# Nanobody replacements against EngB

The target is the probable GTP-binding protein EngB from Bacillota.

Target sequence: MNIVSARLIKSVASMEQCPAGGRPEIALAGRSNVGKSSLLNCLVNRRGLARTSSTPGRTQTINFYLINDRFYLVDLPGYGYARVPERVRVRWGPLIEGYLSRRPELKGVVQIVDLRHPPTEQDVQLYGWLQYHRIPVVVAATKADKLSKNQAIKQLSVVRRTLELQEEDTVIPFSAQTRQGRDELWKLIGQWVEIL

Starting nanobody, numbered sequentially along the chain: QVQLQESGGGLVQAGGSLRLTCALSERLSSRYIMGWFRQPPGKEREFVASLLWSGDYTHYTDSVKGRFTISRDNAENTLYLQMNSLKTEDTAVYYCAASNRGVSLRRSQVDYWGQGTQVTVSS

Co-folded model of the target and the binder:
């Protein structure tokens, strides 16, 4: 993927505010602090474009990053905030659920987990929901540079078992620090925006 | 209606090679993932290999990695599976498969199946 331009176009707090125009969208989904902003910046060869955006309990937004004037990377709010009352944290939050359920421009999801830890129950629920609804999903396991080679192999097996991945499913070990997995991830998701 | 037709199966001795071919009745969009499944005698259909229709990414089940190569020819509208160093446990009916917008060729999400070709590996 050759990145010519990348910029934040819009931050929205409701589905009605999402950009018009029909450009294809790739969504980034994951728990708060999983490394989603760093992954986005790495994918588009930028520093500080996407920022760790949310303090727990603050208003969440969907951020639309226009890439090469042709498609969006869509930064969904992080889920799993510890300070959210349990009764309002049914799955991943109303903004995430609304986007995934109703946005016709959505072509696929990069679901982000931290390779150092087993996926959470919310990660499992999201992956299963995306697969059930046939929404294309690739799992990226971040912070791979924080593990030795043997630890990373072990944790990839944990990720696969916990998400109930099959032999045909790929998990991409990813590091924004070393750029590990960047080119491989683009090979998988680039088809969603017809850039090949 | 896309139709997939496999050919190239047969009887081969262990250590031998075969090349399977899957002919497509019409061109699929670049958003498809295609690949091969196999059904060993008395077992469920299992994943073998997949390729993004763009040709940039391939994925293999562990038991065939390094021995099998998936490829395609856009001009001939054809998918291939080159099978080298065949083992008796590779004996199965091999199926070509296609799925829209996948990055994983999941059996439950296949949109088009071929009819299958028998591969028999004798000791």
């Amino acid at each position: 993927m050759n990145i010519v331009s990348a910029r934040l176009i819009k931050s929205v707090a409701s589905m009605e505010q999402c950009p018009a125009g029909g450009r294809p969208e790739i969504a980034l989904a994951g728990r708060s602090n999983v490394g989603k902003s760093s992954l986005l910046n790495c994918l588009v060869n930028r520093r500080g474009l996407a920022r760790t955006s949310s303090t727990p309990g603050r208003t969440q937004t969907i951020n639309f990053y226009l890439i090469n004037d042709r498609f969006y990377l869509v930064d969904l709010p992080g889920y799993g905030y510890a300070r959210v009352p349990e009764r309002v944290r049914v799955r991943w939050g109303p903004l995430i659920e609304g986007y995934l359920s109703r946005r016709p421009e959505l072509k696929g999801v990069v679901q982000i987990v931290d390779l150092r830890h087993p996926p959470t129950e919310q990660d499992v629920q999201l992956y299963g929901w995306l697969q059930y609804h046939r929404i294309p999903v690739v799992v990226a396991a971040t912070k791979a540079d924080k593990l030795s080679k043997n630890q990373a192999i072990k944790q990839l097996s944990v990720v696969r078992r916990t998400l109930e991945l099959q032999e045909e499913d790929t998990v991409i070990p990813f590091s924004a620090q070393t750029r590990q997995g960047r080119d491989e991830l683009w090979k998988l998701i680039g088809q969603w925006v017809e850039i090949l | 209606q896309v139709q997939l037709q496999e050919s190239g199966g047969g009887l081969v001795q262990a250590g031998g090679s075969l090349r399977l071919t899957c002919a497509l009745s019409e061109r699929l969009s670049s958003r498809y993932i295609m690949g091969w499944f196999r059904q060993p005698p008395g077992k469920e259909r299992e994943f073998v290999a997949s390729l993004l229709w763009s040709g940039d990414y391939t994925h293999y089940t562990d038991s065939v990695k390094g021995r099998f190569t998936i490829s395609r020819d856009n001009a001939e509208n054809t998918l291939y599976l080159q099978m080298n160093s065949l083992k008796t446990e590779d004996t199965a009916v091999y199926y070509c498969a296609a799925s829209n917008r996948g990055v994983s060729l999941r059996r439950s999400q296949v949109d088009y199946w071929g009819q299958g070709t028998q591969v028999t590996v004798s000791s």

All structures and outcomes here are computed, and none was measured in a lab.

## 1. What do G102A and D111Y do?

In the starting nanobody, the first reference, CDR3's G102 hydrogen-bonds through its backbone to target Q191, and D111 forms a salt bridge with target R134. Predicted affinity falls sharply, and the mutant cannot be placed reliably. The lost charge pair or reduced loop flexibility could be responsible.

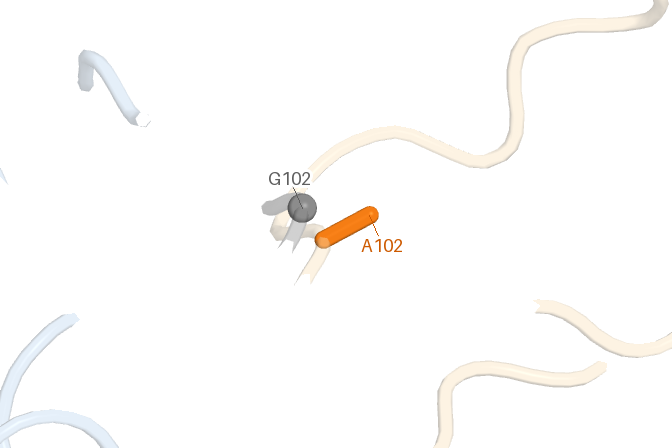
G102A, with no target residue near enough to draw; close-ups show old side chains gray, new ones orange and target residues blue. Each close-up shows one of several predicted models, with close polar atoms joined by dashes; the text follows the consensus of the predictions, so the two can differ.

## 2. How do Y32F and R101N fare?

CDR1's Y32 has no lasting target contact, and CDR3's R101 grazes target P136. Predicted binding is stronger, so this mutant becomes the reference. N101 rests against P136, F32 brushes target Q191, and binder S108 gains a backbone hydrogen bond to target R134. Removing a positive charge near R134 may help, though neither replacement is isolated.

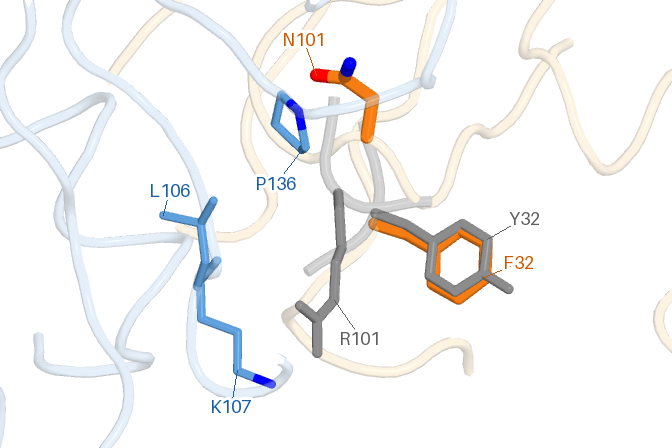
R101N and Y32F with target L106, K107 and P136.

## 3. What follows from L52R and D56G?

In CDR2, L52 lies against target L188 and Q191, and D56 against target K187. Computed binding goes down steeply, leaving no dependable model of the complex. Adding a positive charge and removing a negative one probably suits this leucine and lysine patch poorly.

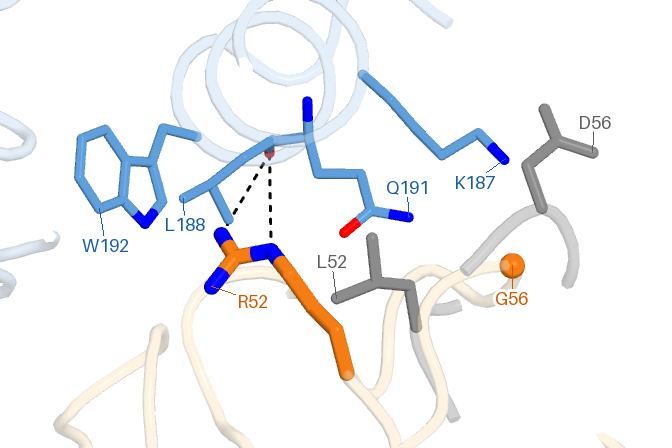
L52R and D56G with target K187, L188, Q191 and W192.

## 4. What about L52F and Q109Y?

Binder L52 touches target L188 and Q191, while CDR3's Q109 hydrogen-bonds to target Q131 and leans on R134. Predicted affinity is lower. F52 meets target T170 and L188, and Y109 keeps both of the glutamine's partners, so the contacts offer no clear explanation.

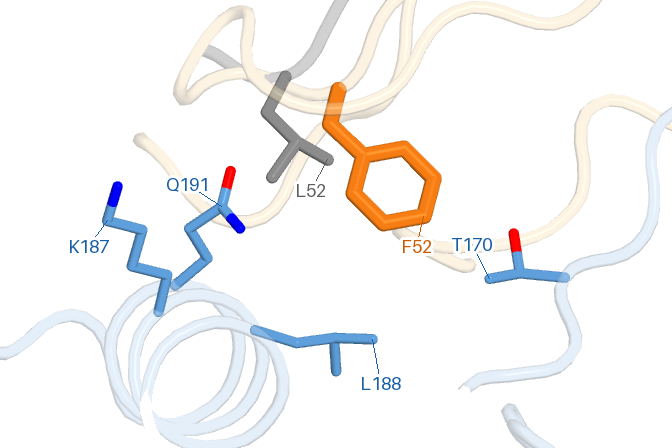
L52F with target T170, K187, L188 and Q191.

## 5. What happens with S104R and L105V?

In CDR3, S104 hydrogen-bonds to target D169, and L105 just reaches target E168. The pair is predicted to be strongly deleterious, and no reliable binding mode emerges. Despite the acidic neighbours, arginine may be too long here, although the valine could also contribute.

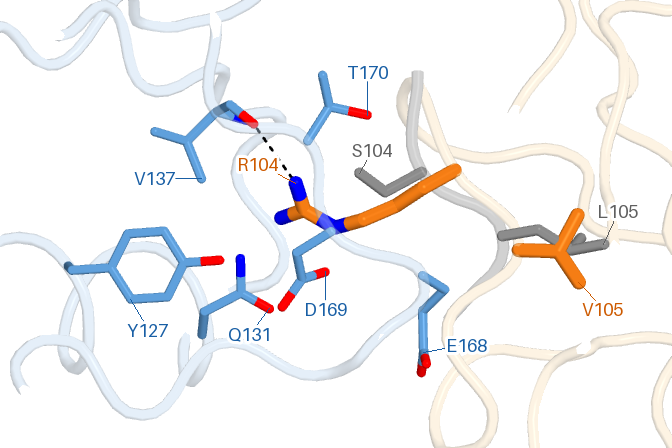
S104R and L105V with target V137, E168, D169 and T170.

## 6. What does R106N do?

CDR3's R106 forms a salt bridge with target D169, hydrogen-bonds to Q131 and touches Q166 and E168. Predicted affinity rises, and the replacement joins the reference. N106 hydrogen-bonds to D169, binder R107 gains hydrogen bonds to Q166 and E168, and framework F37 meets E168. The shorter side chain plausibly lets the neighbouring arginine engage this acidic loop.

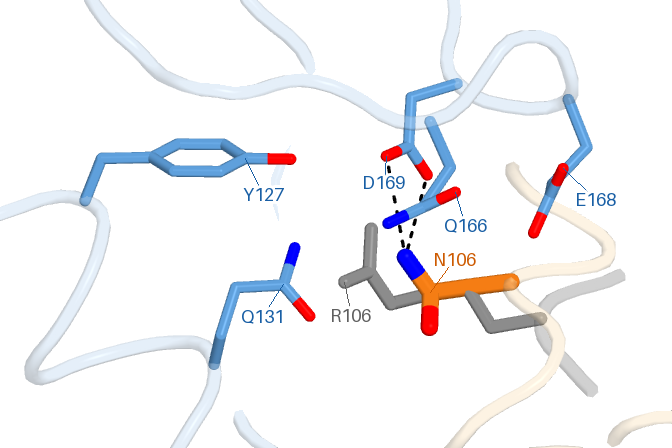
R106N with target Q131, Q166, E168 and D169.

## 7. How does Q109D fare?

Binder Q109 hydrogen-bonds to target Q131 and, through its backbone, to R134, which it also lies against. Predicted binding is far weaker, with no trustworthy placement. Although R134 offers an opposite charge, aspartate is shorter than glutamine and lacks its hydrogen-bond donor, which may cost the link to Q131.

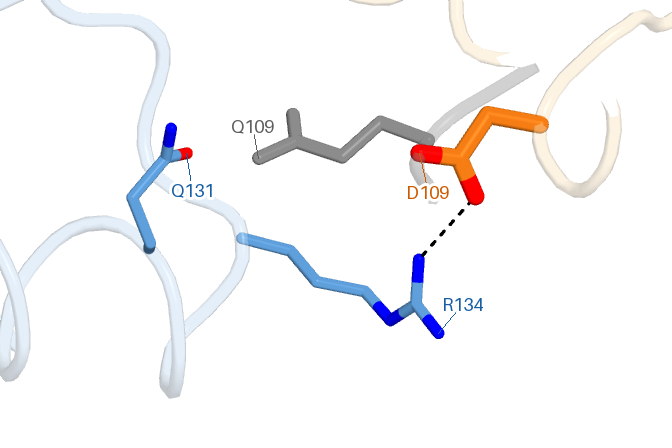
Q109D with target Q131 and R134.

## 8. What comes of V103P and N106R?

CDR3's V103 nestles among target V138, L188 and W192, while N106 bonds to target D169. Predicted affinity is much lower. P103 contacts target P136, V137, V138 and W192 but leaves L188. R106 recovers its salt bridge, while binder R107 loses its bond to target Q166. Undoing R106N probably hurts, and proline may add to the cost.

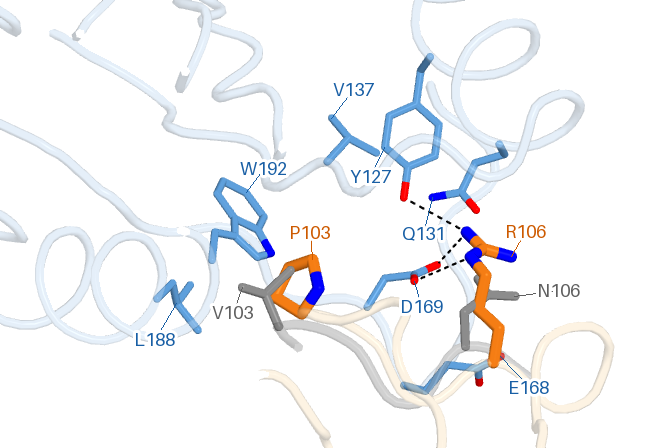
V103P and N106R with target Q131, V137, D169, L188 and W192.

## 9. What is the effect of R107G?

CDR3's R107 hydrogen-bonds to target Q166 and holds E168 through a salt bridge and a backbone hydrogen bond. Computed binding goes down heavily, and the complex becomes uncertain. This lone replacement suggests that the arginine anchors the acidic loop, though glycine may also loosen CDR3.

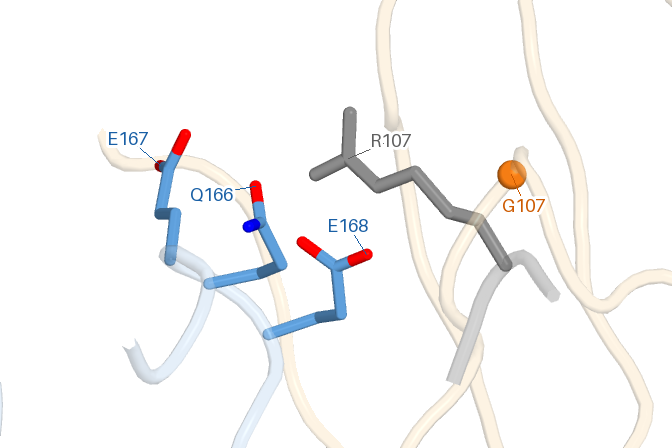
R107G with target Q166, E167 and E168.

## 10. What do W53R and N106H do?

CDR2's W53 rests on target L196, and binder N106 bonds to target D169. Predicted affinity falls a long way. R53 hydrogen-bonds to target Q191 instead, while H106 touches target Q131, Q166 and D169 without the former bond. Losing either the hydrophobic contact or that bond could explain it.

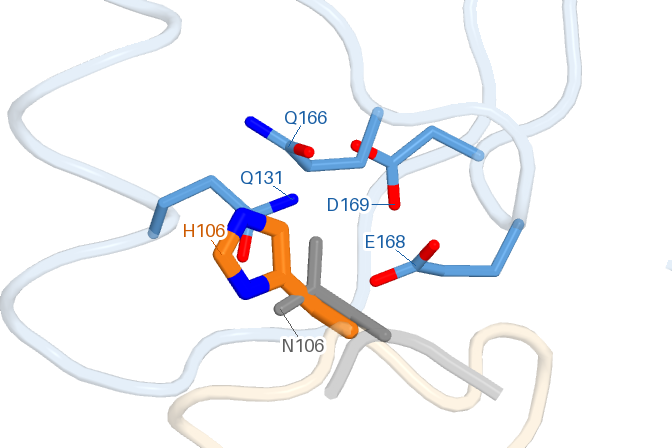
N106H with target Q131, Q166, E168 and D169.

## 11. How about N101R and Q109W?

Binder N101 touches target P136 and makes a backbone hydrogen bond to W192, while binder Q109 bonds to target Q131 and R134. Predicted binding is much weaker. R101 brings its positive charge close to R134, and W109 covers target Q131, R134, I135 and P136 without hydrogen bonds. Repulsion and lost polar contacts are both plausible causes.

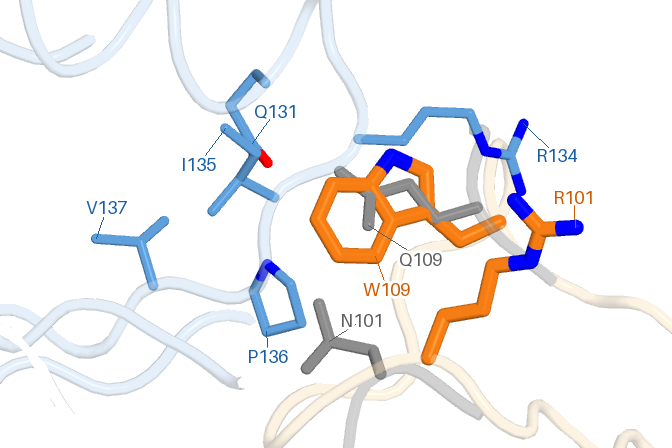
Q109W and N101R with target Q131, R134, I135 and P136.

## 12. What happens with R31Y and D56L?

CDR1's R31 lies along target K107 and E194, and binder D56 touches target K187. Together the replacements are predicted to be highly deleterious. Y31 meets target W192, L56 hardly reaches K187, and the nanobody shifts, losing contacts made by its N101 and R107. The original charges may help orient it.

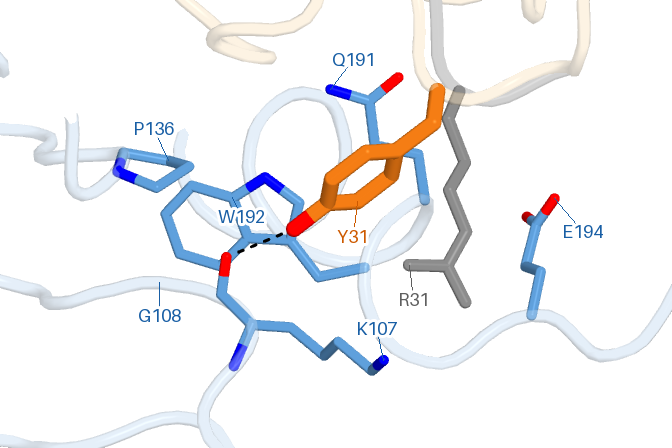
R31Y with target K107, Q191, W192 and E194.

## 13. What comes of Y57W and S104N?

CDR2's Y57 hydrogen-bonds to target E184 and touches L188, while binder S104 bonds to target D169 and the E168 backbone. Computed binding goes up, and both replacements enter the reference. W57 keeps the tyrosine's partners and adds target T170 and K187. N104 hydrogen-bonds to the backbones of target V137 and T170. The broader ring, the amide's bonds or both may account for the gain.

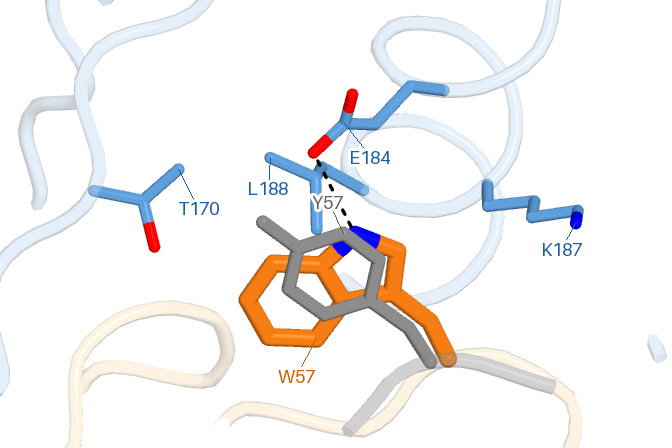
Y57W with target T170, E184, K187 and L188.

## 14. How do S30D and F32L fare?

Both original CDR1 residues make backbone hydrogen bonds to target Q191, and S30 also bonds to target E194. Predicted affinity is far lower. D30 touches target I195 instead, and L32 has no persistent contact. Repulsion from E194, or loss of a ring that supports the loop, may displace CDR1.

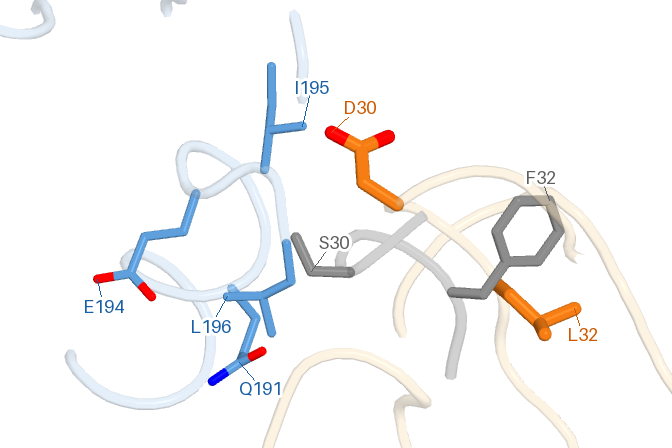
S30D and F32L with target Q191, E194, I195 and L196.

## 15. What follows from F32T and N101M?

The backbones of binder F32 and N101 bond to target Q191 and W192 respectively, and N101 sits against target P136. Predicted affinity falls steeply. T32 makes no stable contact, and M101 only skims target R134, P136 and W192. Losing the ring may again matter, but its effect cannot be separated from methionine's.

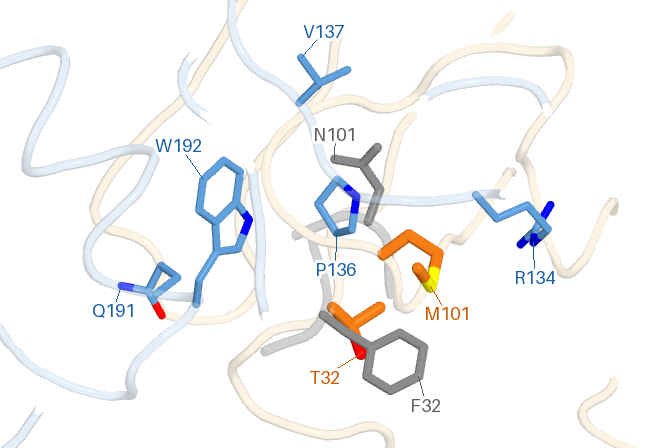
N101M and F32T with target R134, P136, Q191 and W192.

## 16. What do H59Y and N104H do?

CDR2's H59 bonds to the backbone of target E167 and touches E168. Binder N104 bonds to the backbones of target V137 and T170 and touches D169. Predicted binding is far weaker, with no credible arrangement of the complex. Either larger side chain might crowd the acidic loop.

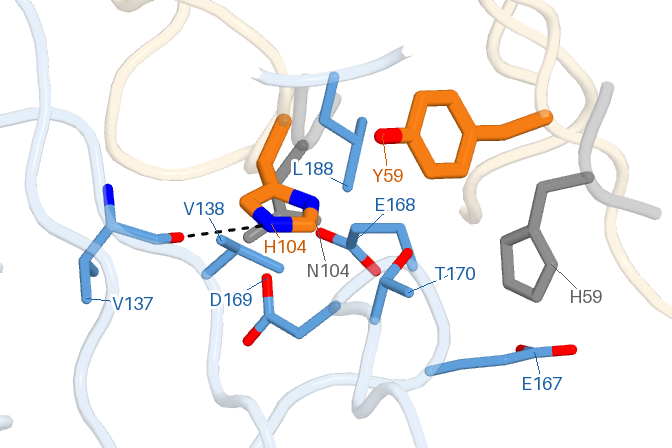
N104H and H59Y with target V137, E167, E168, D169 and T170.

## Which design comes out ahead?

Mutant 13, carrying Y32F, Y57W, R101N, S104N and R106N, is the best overall, with predicted affinity far higher than the starting nanobody's.

Final sequence: QVQLQESGGGLVQAGGSLRLTCALSERLSSRFIMGWFRQPPGKEREFVASLLWSGDWTHYTDSVKGRFTISRDNAENTLYLQMNSLKTEDTAVYYCAASNNGVNLNRSQVDYWGQGTQVTVSS

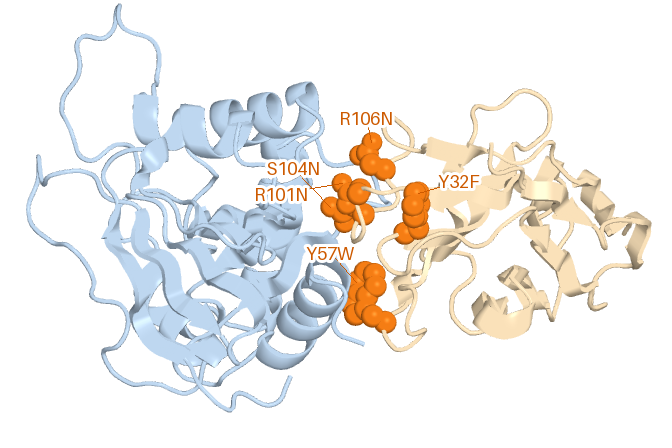
The final complex, with the target pale blue, the binder pale orange and side chains that differ from the start as orange spheres.

## What does EngB want from a binder?

At the target's acidic loop, Q166 to D169, the predictions favor arginine at binder position 107 with a short amide at 106. Beside target Q131 and R134, they favor glutamine at 109. Single replacements support these three choices.

The other preferences come from paired replacements and are less certain. Around target L188, the predictions favor hydrophobic binder residues L52, W57 and V103, with W53 against target L196. They also favor asparagine at 104 to bond with the target backbone, asparagine at 101 against target P136, and an aromatic residue at 32, where the CDR1 backbone meets target Q191.

They argue against positive charge at 52 or 101, negative charge at 30 or 109, and bulky side chains at 104, 106 or 109. A nearby opposite charge is not enough, since length and hydrogen-bond geometry appear to matter too.